# Side-chain replacements in a minibinder against YajD

## The covered surface

The minibinder covered a largely hydrophobic patch of the putative HNH nuclease YajD, where leucines on helices lay beside loops bearing proline, leucine and valine. A glutamine and an aspartate offered polar partners. All structures and effects on binding described here came from computation, not experiment.

Target sequence: MPYLKKPERIKQTSIKREERNEVYTSTRWRKLRLSYLQQHPLCELCLKEDKVVPSVDVHHITSFMSTTDHLKRIYLAYNPDNLMSLCKECHQKVHNSKACQN

Starting binder sequence: MLKKRKFSKFEKQFAQNFFNAVLAFLNRLKEEAKREGDKKGRRKTKGKAKDLLRFQDMLVRIDPSMKKDLKKIRKKIERLIKQL

Computed backbone of the complex, before any changes:
Amino acid sequence: MPYLKKPERIKQTSIKREERNEVYTSTRWRKLRLSYLQQHPLCELCLKEDKVVPSVDVHHITSFMSTTDHLKRIYLAYNPDNLMSLCKECHQKVHNSKACQN
Amino acid sequence: MLKKRKFSKFEKQFAQNFFNAVLAFLNRLKEEAKREGDKKGRRKTKGKAKDLLRFQDMLVRIDPSMKKDLKKIRKKIERLIKQL
Repeated sequence: MPYLKKPERIKQTSIKREERNEVYTSTRWRKLRLSYLQQHPLCELCLKEDKVVPSVDVHHITSFMSTTDHLKRIYLAYNPDNLMSLCKECHQKVHNSKACQN
Repeated sequence: MLKKRKFSKFEKQFAQNFFNAVLAFLNRLKEEAKREGDKKGRRKTKGKAKDLLRFQDMLVRIDPSMKKDLKKIRKKIERLIKQL
């Protein structure tokens, strides 16, 4: 087991943050997110419980950071089948329950 | 005192899509409740439809121009209530 924190570990964390931000700041994502919200105006988790609550944001079902393959990452980031529209409360819940993934 | 403001084009379109999506959902619940003879489900669905009208009334009070945008959808919600 390493007894010292290596610069490599710090560098990888910073790189992952930059790669995640690259997706979220992209024009492709901004347009997709707005379009998805218009097409899916109801919180999809609340709807499963027969509760009608408007969506406020879009969540990736499988994190696009779960892979190092460039093509798979693009697929996960921008494929509407990997998206879910959520209200604020549900978005916070899925973020908290998946803190190591999102 | 209810705050007045004008909704943006995006917000007006989102509201229309929201009400249409809720209406589609409530129509599915109605059909499901009728098929299963679920009187409690019908009553709950009717309550949700009435709540949707109240929410629409609130939006129109905030921005009266929404009345025109929501006119067709309102008629569909009222028809659903009659069927429940």

The binder's first helix ran across this patch, with Phe10 near target Leu34 and Gln38, and Phe25 near target Leu47, Asp50 and Val52. Each trial altered the best design so far, called the baseline, and was compared with it.

## Around target Asp50

In trial 1, K48Q was predicted to leave the binder holding the target much less tightly. Lys48, on the binder's second helix, had hydrogen-bonded to the backbone of target Asp50, and with the shorter, neutral glutamine the complex could not be modelled reliably. Lysine's reach or charge may have mattered in this background, and it was retained.

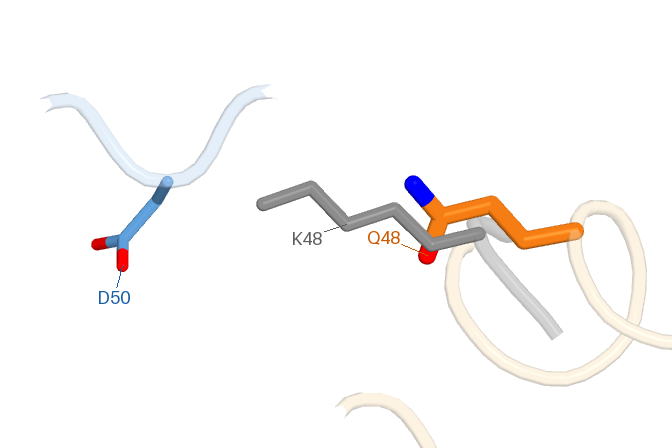
K48Q beside target Asp50, with the old side chain in gray, the new one in orange and the target in blue. Each close-up shows one of several predicted models, with close polar atoms joined by dashes; some don't hold up in repeat predictions, and the text doesn't count them.

In trial 2, L29K was computed to favor complex formation. Leu29, on the binder's first helix, had made no lasting target contact, whereas lysine lay against target Asp50 and formed a salt bridge with it. Pairing a flexible, positive side chain with this carboxylate plausibly explained the gain, and the variant became the baseline.

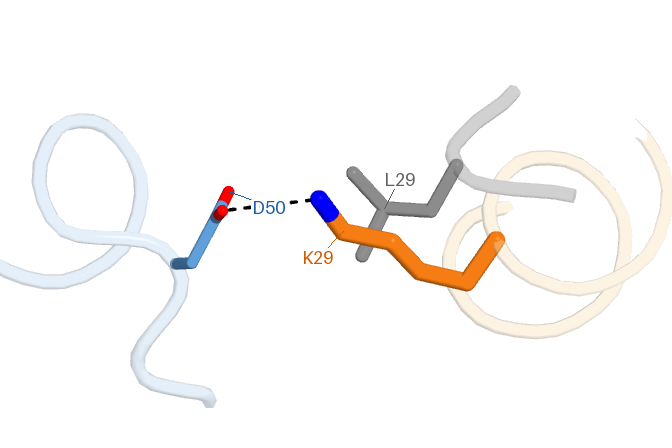
L29K with target Asp50.

## Target Gln38 and the first binder helix

The F10L+Q13L variant of trial 3 lost much predicted binding strength against the baseline. Binder Phe10 had rested on target Leu34 and Gln38, with a backbone hydrogen bond to the latter, but Leu10 only grazed Gln38. Leu13 preserved the packing of Gln13 on that residue. Binder Phe14 and Asn17 also lost hydrogen bonding to Gln38, and Asn17 left target Pro41. Neither replacement could be blamed alone, and both were dropped.

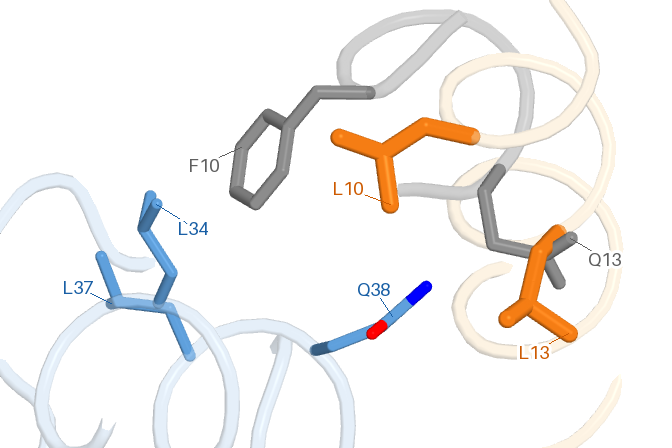
F10L+Q13L with target Leu34, Leu37 and Gln38.

In trial 4, N17D was predicted to loosen binding greatly. Binder Asn17 had hydrogen-bonded to both the backbone and side chain of target Gln38 while touching Pro41, and the variant had no dependable placement. Aspartate is similar in size but is charged and cannot donate a side-chain hydrogen bond, suggesting that the site needed the neutral amide. Asn17 stayed.

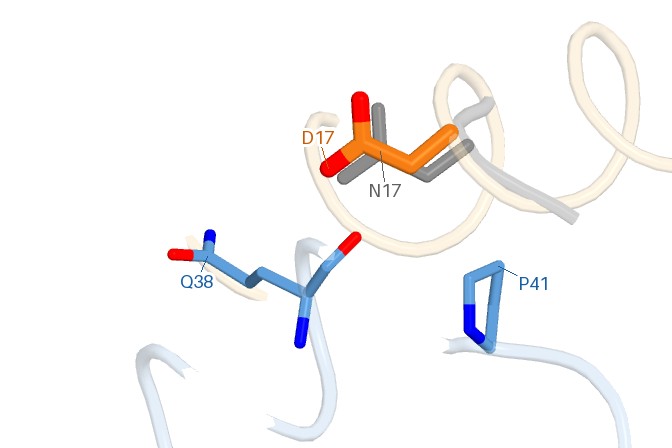
N17D with target Gln38 and Pro41.

F14L, in trial 5, was computed to disfavor complex formation strongly. Binder Phe14 had lain against target Leu37 and Pro41. Leucine kept the backbone hydrogen bond to target Gln38 but shifted its packing onto that residue, and binder Asn17 lost contact with Pro41. The broad ring apparently spanned the target's helix and loop better, and it was kept.

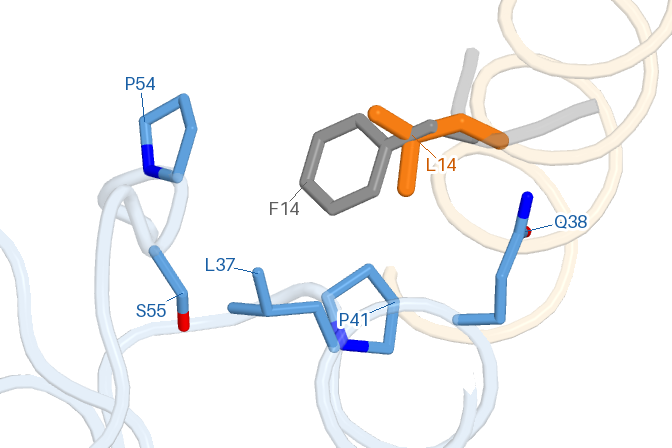
F14L with target Leu37, Gln38, Pro41, Pro54 and Ser55.

The K34M variant of trial 6 kept roughly the predicted strength of the baseline. Neither lysine nor methionine at this position, farther along the binder's first helix, engaged the target steadily. Binder Asn17 lost its packing on target Pro41 without evident cost. The replacement was not adopted.

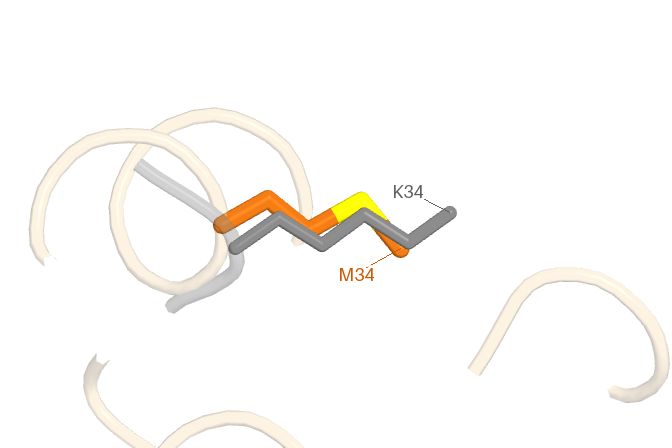
K34M, with no target residue near enough to be drawn.

## Both ends of the patch

In trial 7, N17F+F25Y was expected to leave the binder far less tightly bound. Binder Asn17 had bonded to target Gln38, and Phe25 had covered target Leu47, Asp50 and Val52, but the variant gave no trustworthy arrangement. Loss of the amide was a plausible cause, given N17D, although this trial did not separate the replacements. Both were discarded.

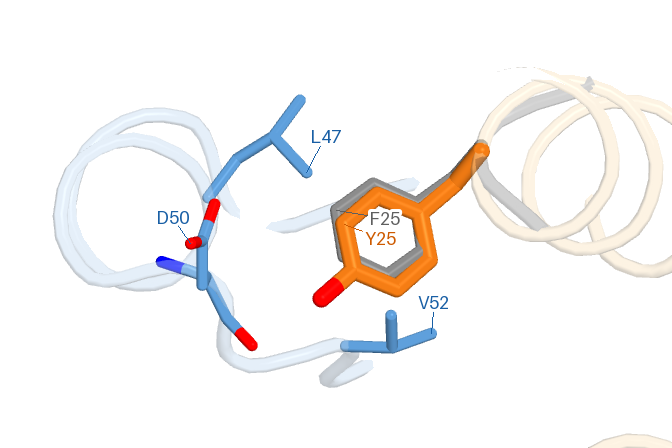
F25Y, with the variant superimposed on the earlier design's pose, beside target Leu47, Asp50 and Val52.

In trial 8, F10I+F14P was predicted to disfavor complex formation heavily. The binder lost the rings that had contacted target Leu34, Leu37, Gln38 and Pro41, and its position became uncertain. Proline, which lacks a backbone amide hydrogen, may also have distorted the first helix. These effects could not be told apart, and the baseline stood.

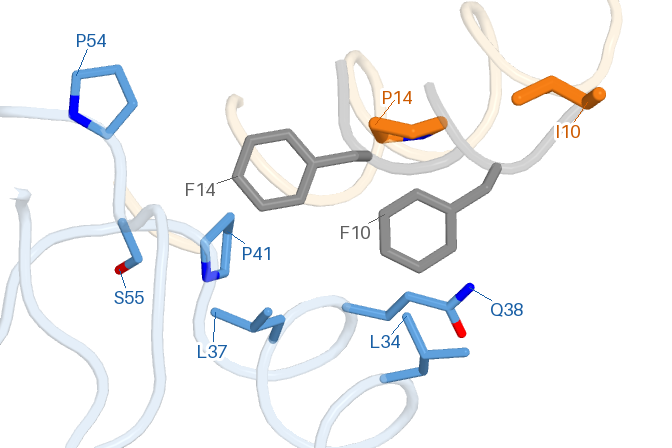
F10I+F14P with target Leu34, Leu37, Gln38, Pro41, Pro54 and Ser55.

The modelled interaction of the Q13Y variant, in trial 9, was much weaker than the baseline's. Binder Gln13 had leaned on target Gln38, which tyrosine scarcely reached, and binder Asn17 slipped from target Pro41. The rigid ring may have fitted poorly, though such small contact changes did not fully explain so large a loss. Gln13 was retained.

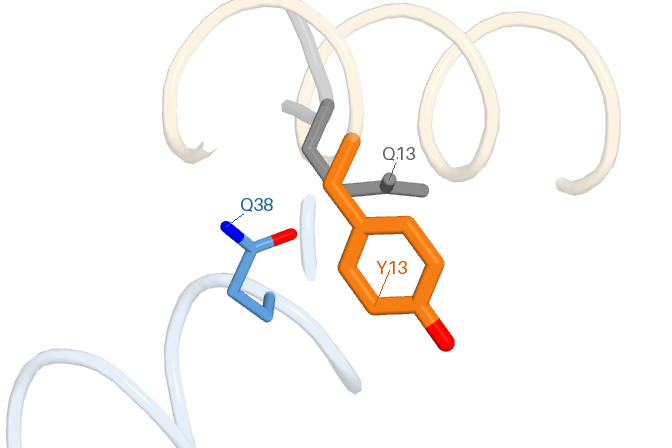
Q13Y with target Gln38.

In trial 10, F25K was predicted to make binding much looser. Binder Phe25 had packed against target Leu47, Asp50 and Val52, and with lysine no convincing complex emerged. A positive charge near Asp50 apparently could not compensate for removing a ring from the hydrophobic residues around it. The replacement was rejected.

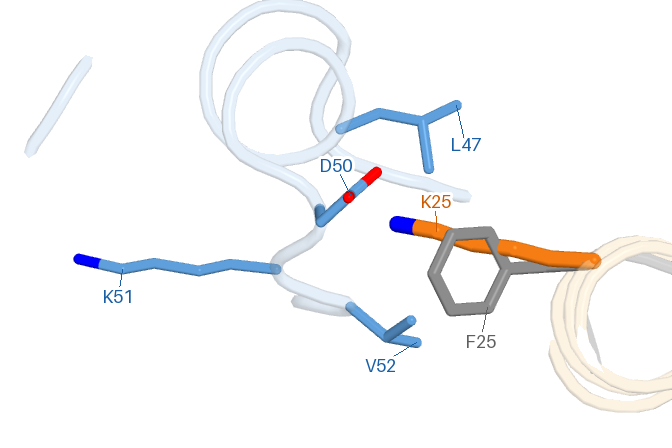
F25K, overlaid on the earlier design's pose, with target Leu47, Asp50, Lys51 and Val52.

F10W+A15Y, in trial 11, was computed to favor complex formation. Binder Trp10 kept the contacts of phenylalanine and also reached target Leu37, while position 15 made no persistent contact as either alanine or tyrosine. Binder Lys48 regained its hydrogen bond to the backbone of target Asp50, and Asn17 lost its packing on target Pro41. The larger indole may have covered the leucines better, but an indirect effect of Tyr15 could not be excluded. Both replacements entered the baseline.

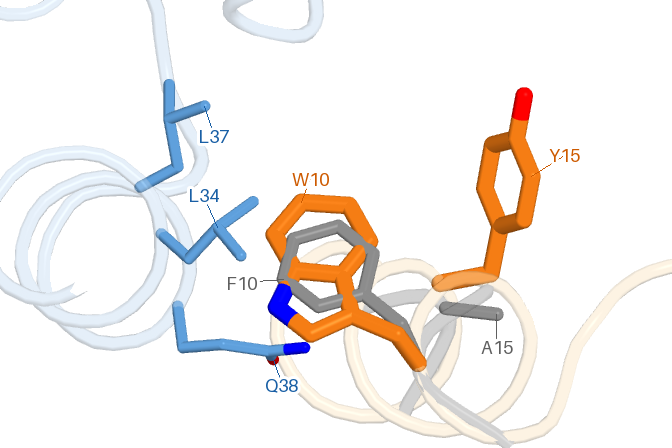
F10W+A15Y with target Leu34, Leu37 and Gln38.

In trial 12, the W10F+F25Y variant approximately matched the baseline in predicted strength. Binder Phe10 now made the same contacts as tryptophan, so reaching target Leu37 did not require the indole. Binder Tyr25 stayed on target Leu47 and Val52 and hydrogen-bonded to Asp50. Both aromatic exchanges seemed tolerated, unless their effects cancelled, which pointed to N17F as the likelier problem in trial 7. The baseline was unchanged.

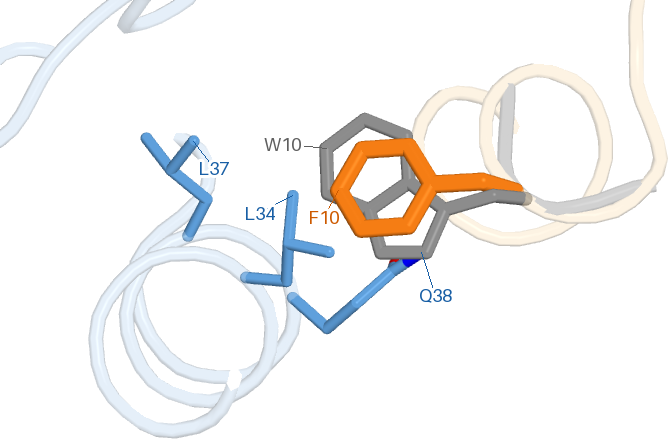
W10F with target Leu34, Leu37 and Gln38.

## The central loop residues

In trial 13, F14V was predicted to leave the target far less tightly held. In this baseline, binder Phe14 touched target Leu37, Pro41 and Pro54 and made a backbone hydrogen bond to Gln38. The valine variant could not be placed with confidence. Like leucine, valine was probably too small to bridge these residues, and its branching also suits helices poorly. Phe14 remained.

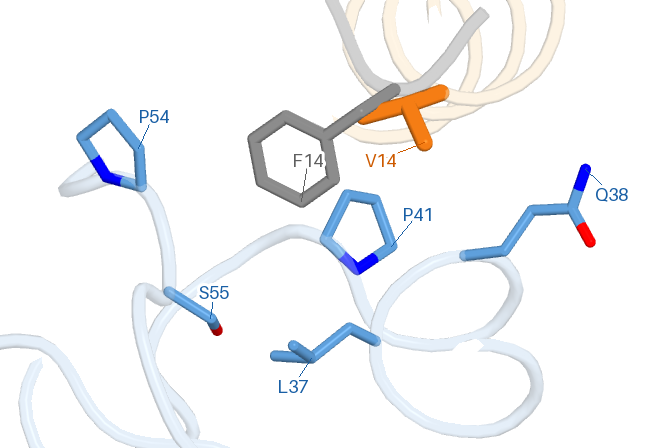
F14V with target Leu37, Gln38, Pro41, Pro54 and Ser55.

In trial 14, V22G was expected to favor complex formation. Val22, on the binder's first helix, had packed against target Val52, whereas glycine only skimmed Leu42 and Val52. However, binder Phe18 gained packing on target Val52 and Val53, and Asn17 returned to target Pro41. Removing bulk may have let these neighbors settle closer, outweighing glycine's usual cost to a helix. V22G was carried forward.

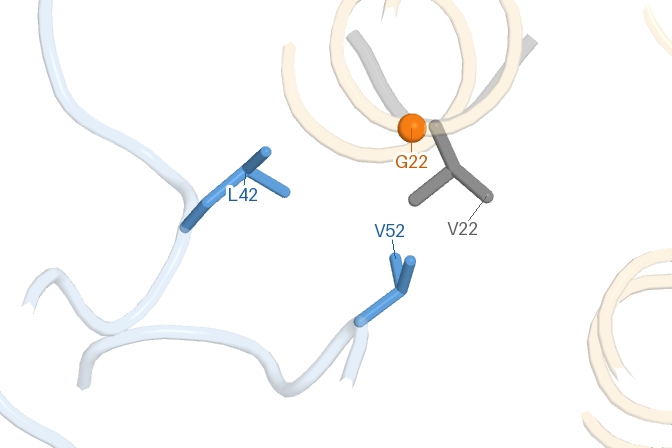
V22G with target Leu42 and Val52.

## The second binder helix and target Val52

The K48Q variant of trial 15 retained about the baseline's computed strength. Binder Gln48 made the same hydrogen bond as lysine to the backbone of target Asp50. The contrast with trial 1 suggested that the intervening replacements, perhaps including Lys29 beside the same aspartate, had reduced reliance on Lys48. The baseline was kept.

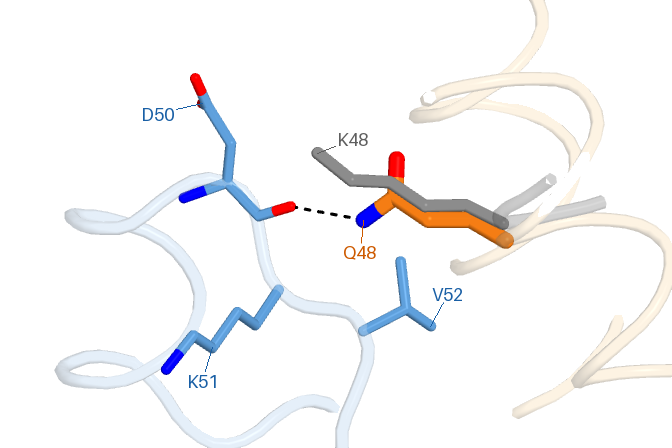
K48Q with target Asp50, Lys51 and Val52.

In trial 16, G22A+K48I was predicted to leave binding about as tight as before. Binder Ala22, like glycine, only brushed target Leu42 and Val52. Ile48 exchanged the hydrogen bond to target Asp50 for packing on Val52, while binder Asn17 and Leu26 lost contact with target Pro41 and Val52, respectively. The new hydrophobic contact may have offset those losses. Neither replacement was adopted.

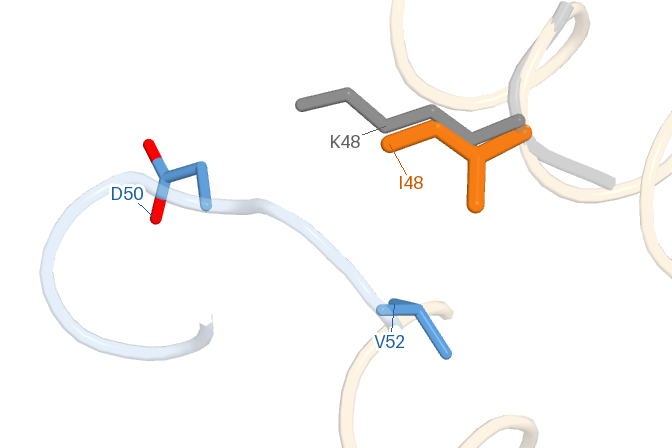
K48I with target Asp50 and Val52.

In trial 17, L52Y was computed to disfavor complex formation. Both leucine and tyrosine at position 52 of the binder's second helix rested on target Val52, but with tyrosine, binder Leu26 no longer did. The larger ring may have crowded the space where the binder's helices met this valine. Leu52 was retained.

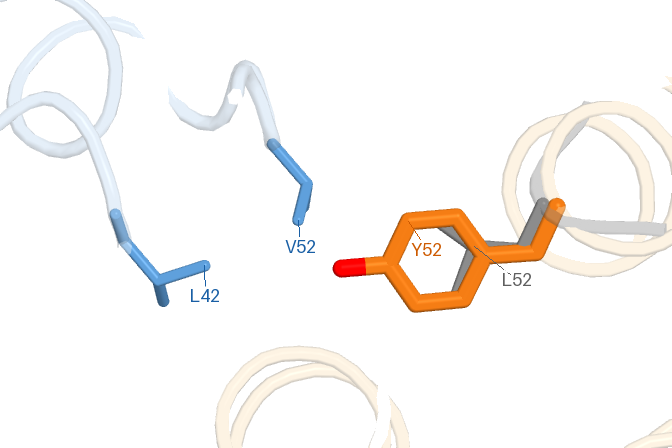
Binder replacement L52Y with target Leu42 and Val52.

## The interface as a whole

The best design was that of trial 14, carrying F10W+A15Y+V22G+L29K. It was predicted to bind far better than the starting design, and its interface was modelled with confidence.

Final binder sequence: MLKKRKFSKWEKQFYQNFFNAGLAFLNRKKEEAKREGDKKGRRKTKGKAKDLLRFQDMLVRIDPSMKKDLKKIRKKIERLIKQL

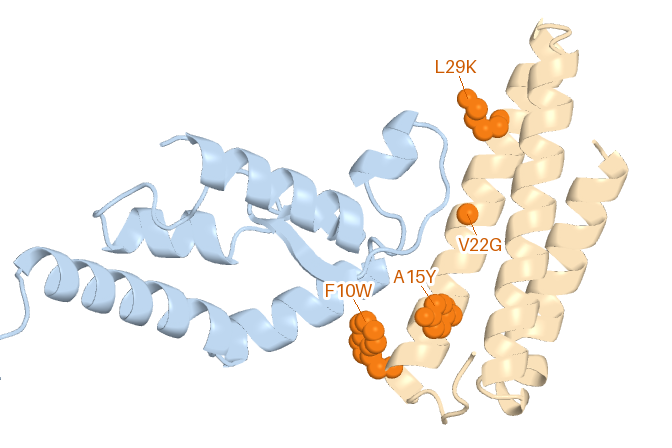
The final complex, with the target in pale blue, the binder in pale orange and side chains that differ from the start as orange spheres.

The predictions favored a binder helix that laid aromatic rings along the target's hydrophobic patch. Tryptophan or phenylalanine at binder position 10 covered target Leu34 and Leu37, and Phe14 bridged target Leu37, Pro41 and Pro54. Binder Phe18, which was never varied, lay across the central loop residues, while phenylalanine or possibly tyrosine at position 25 covered target Leu47 and Val52. Between these rings, a small residue at position 22 was preferred, either glycine or perhaps alanine. On the second helix, leucine suited position 52 better than tyrosine.

Among polar residues, the predictions favored the neutral amides of binder Asn17 and Gln13 against target Gln38, and binder Lys29 against target Asp50. Lysine was the safest choice at binder position 48, where alternatives were tolerated only in the improved background. They argued against smaller aliphatic residues at position 14, loss of the amide at 17, tyrosine at 13 or 52, and lysine in place of the ring at 25.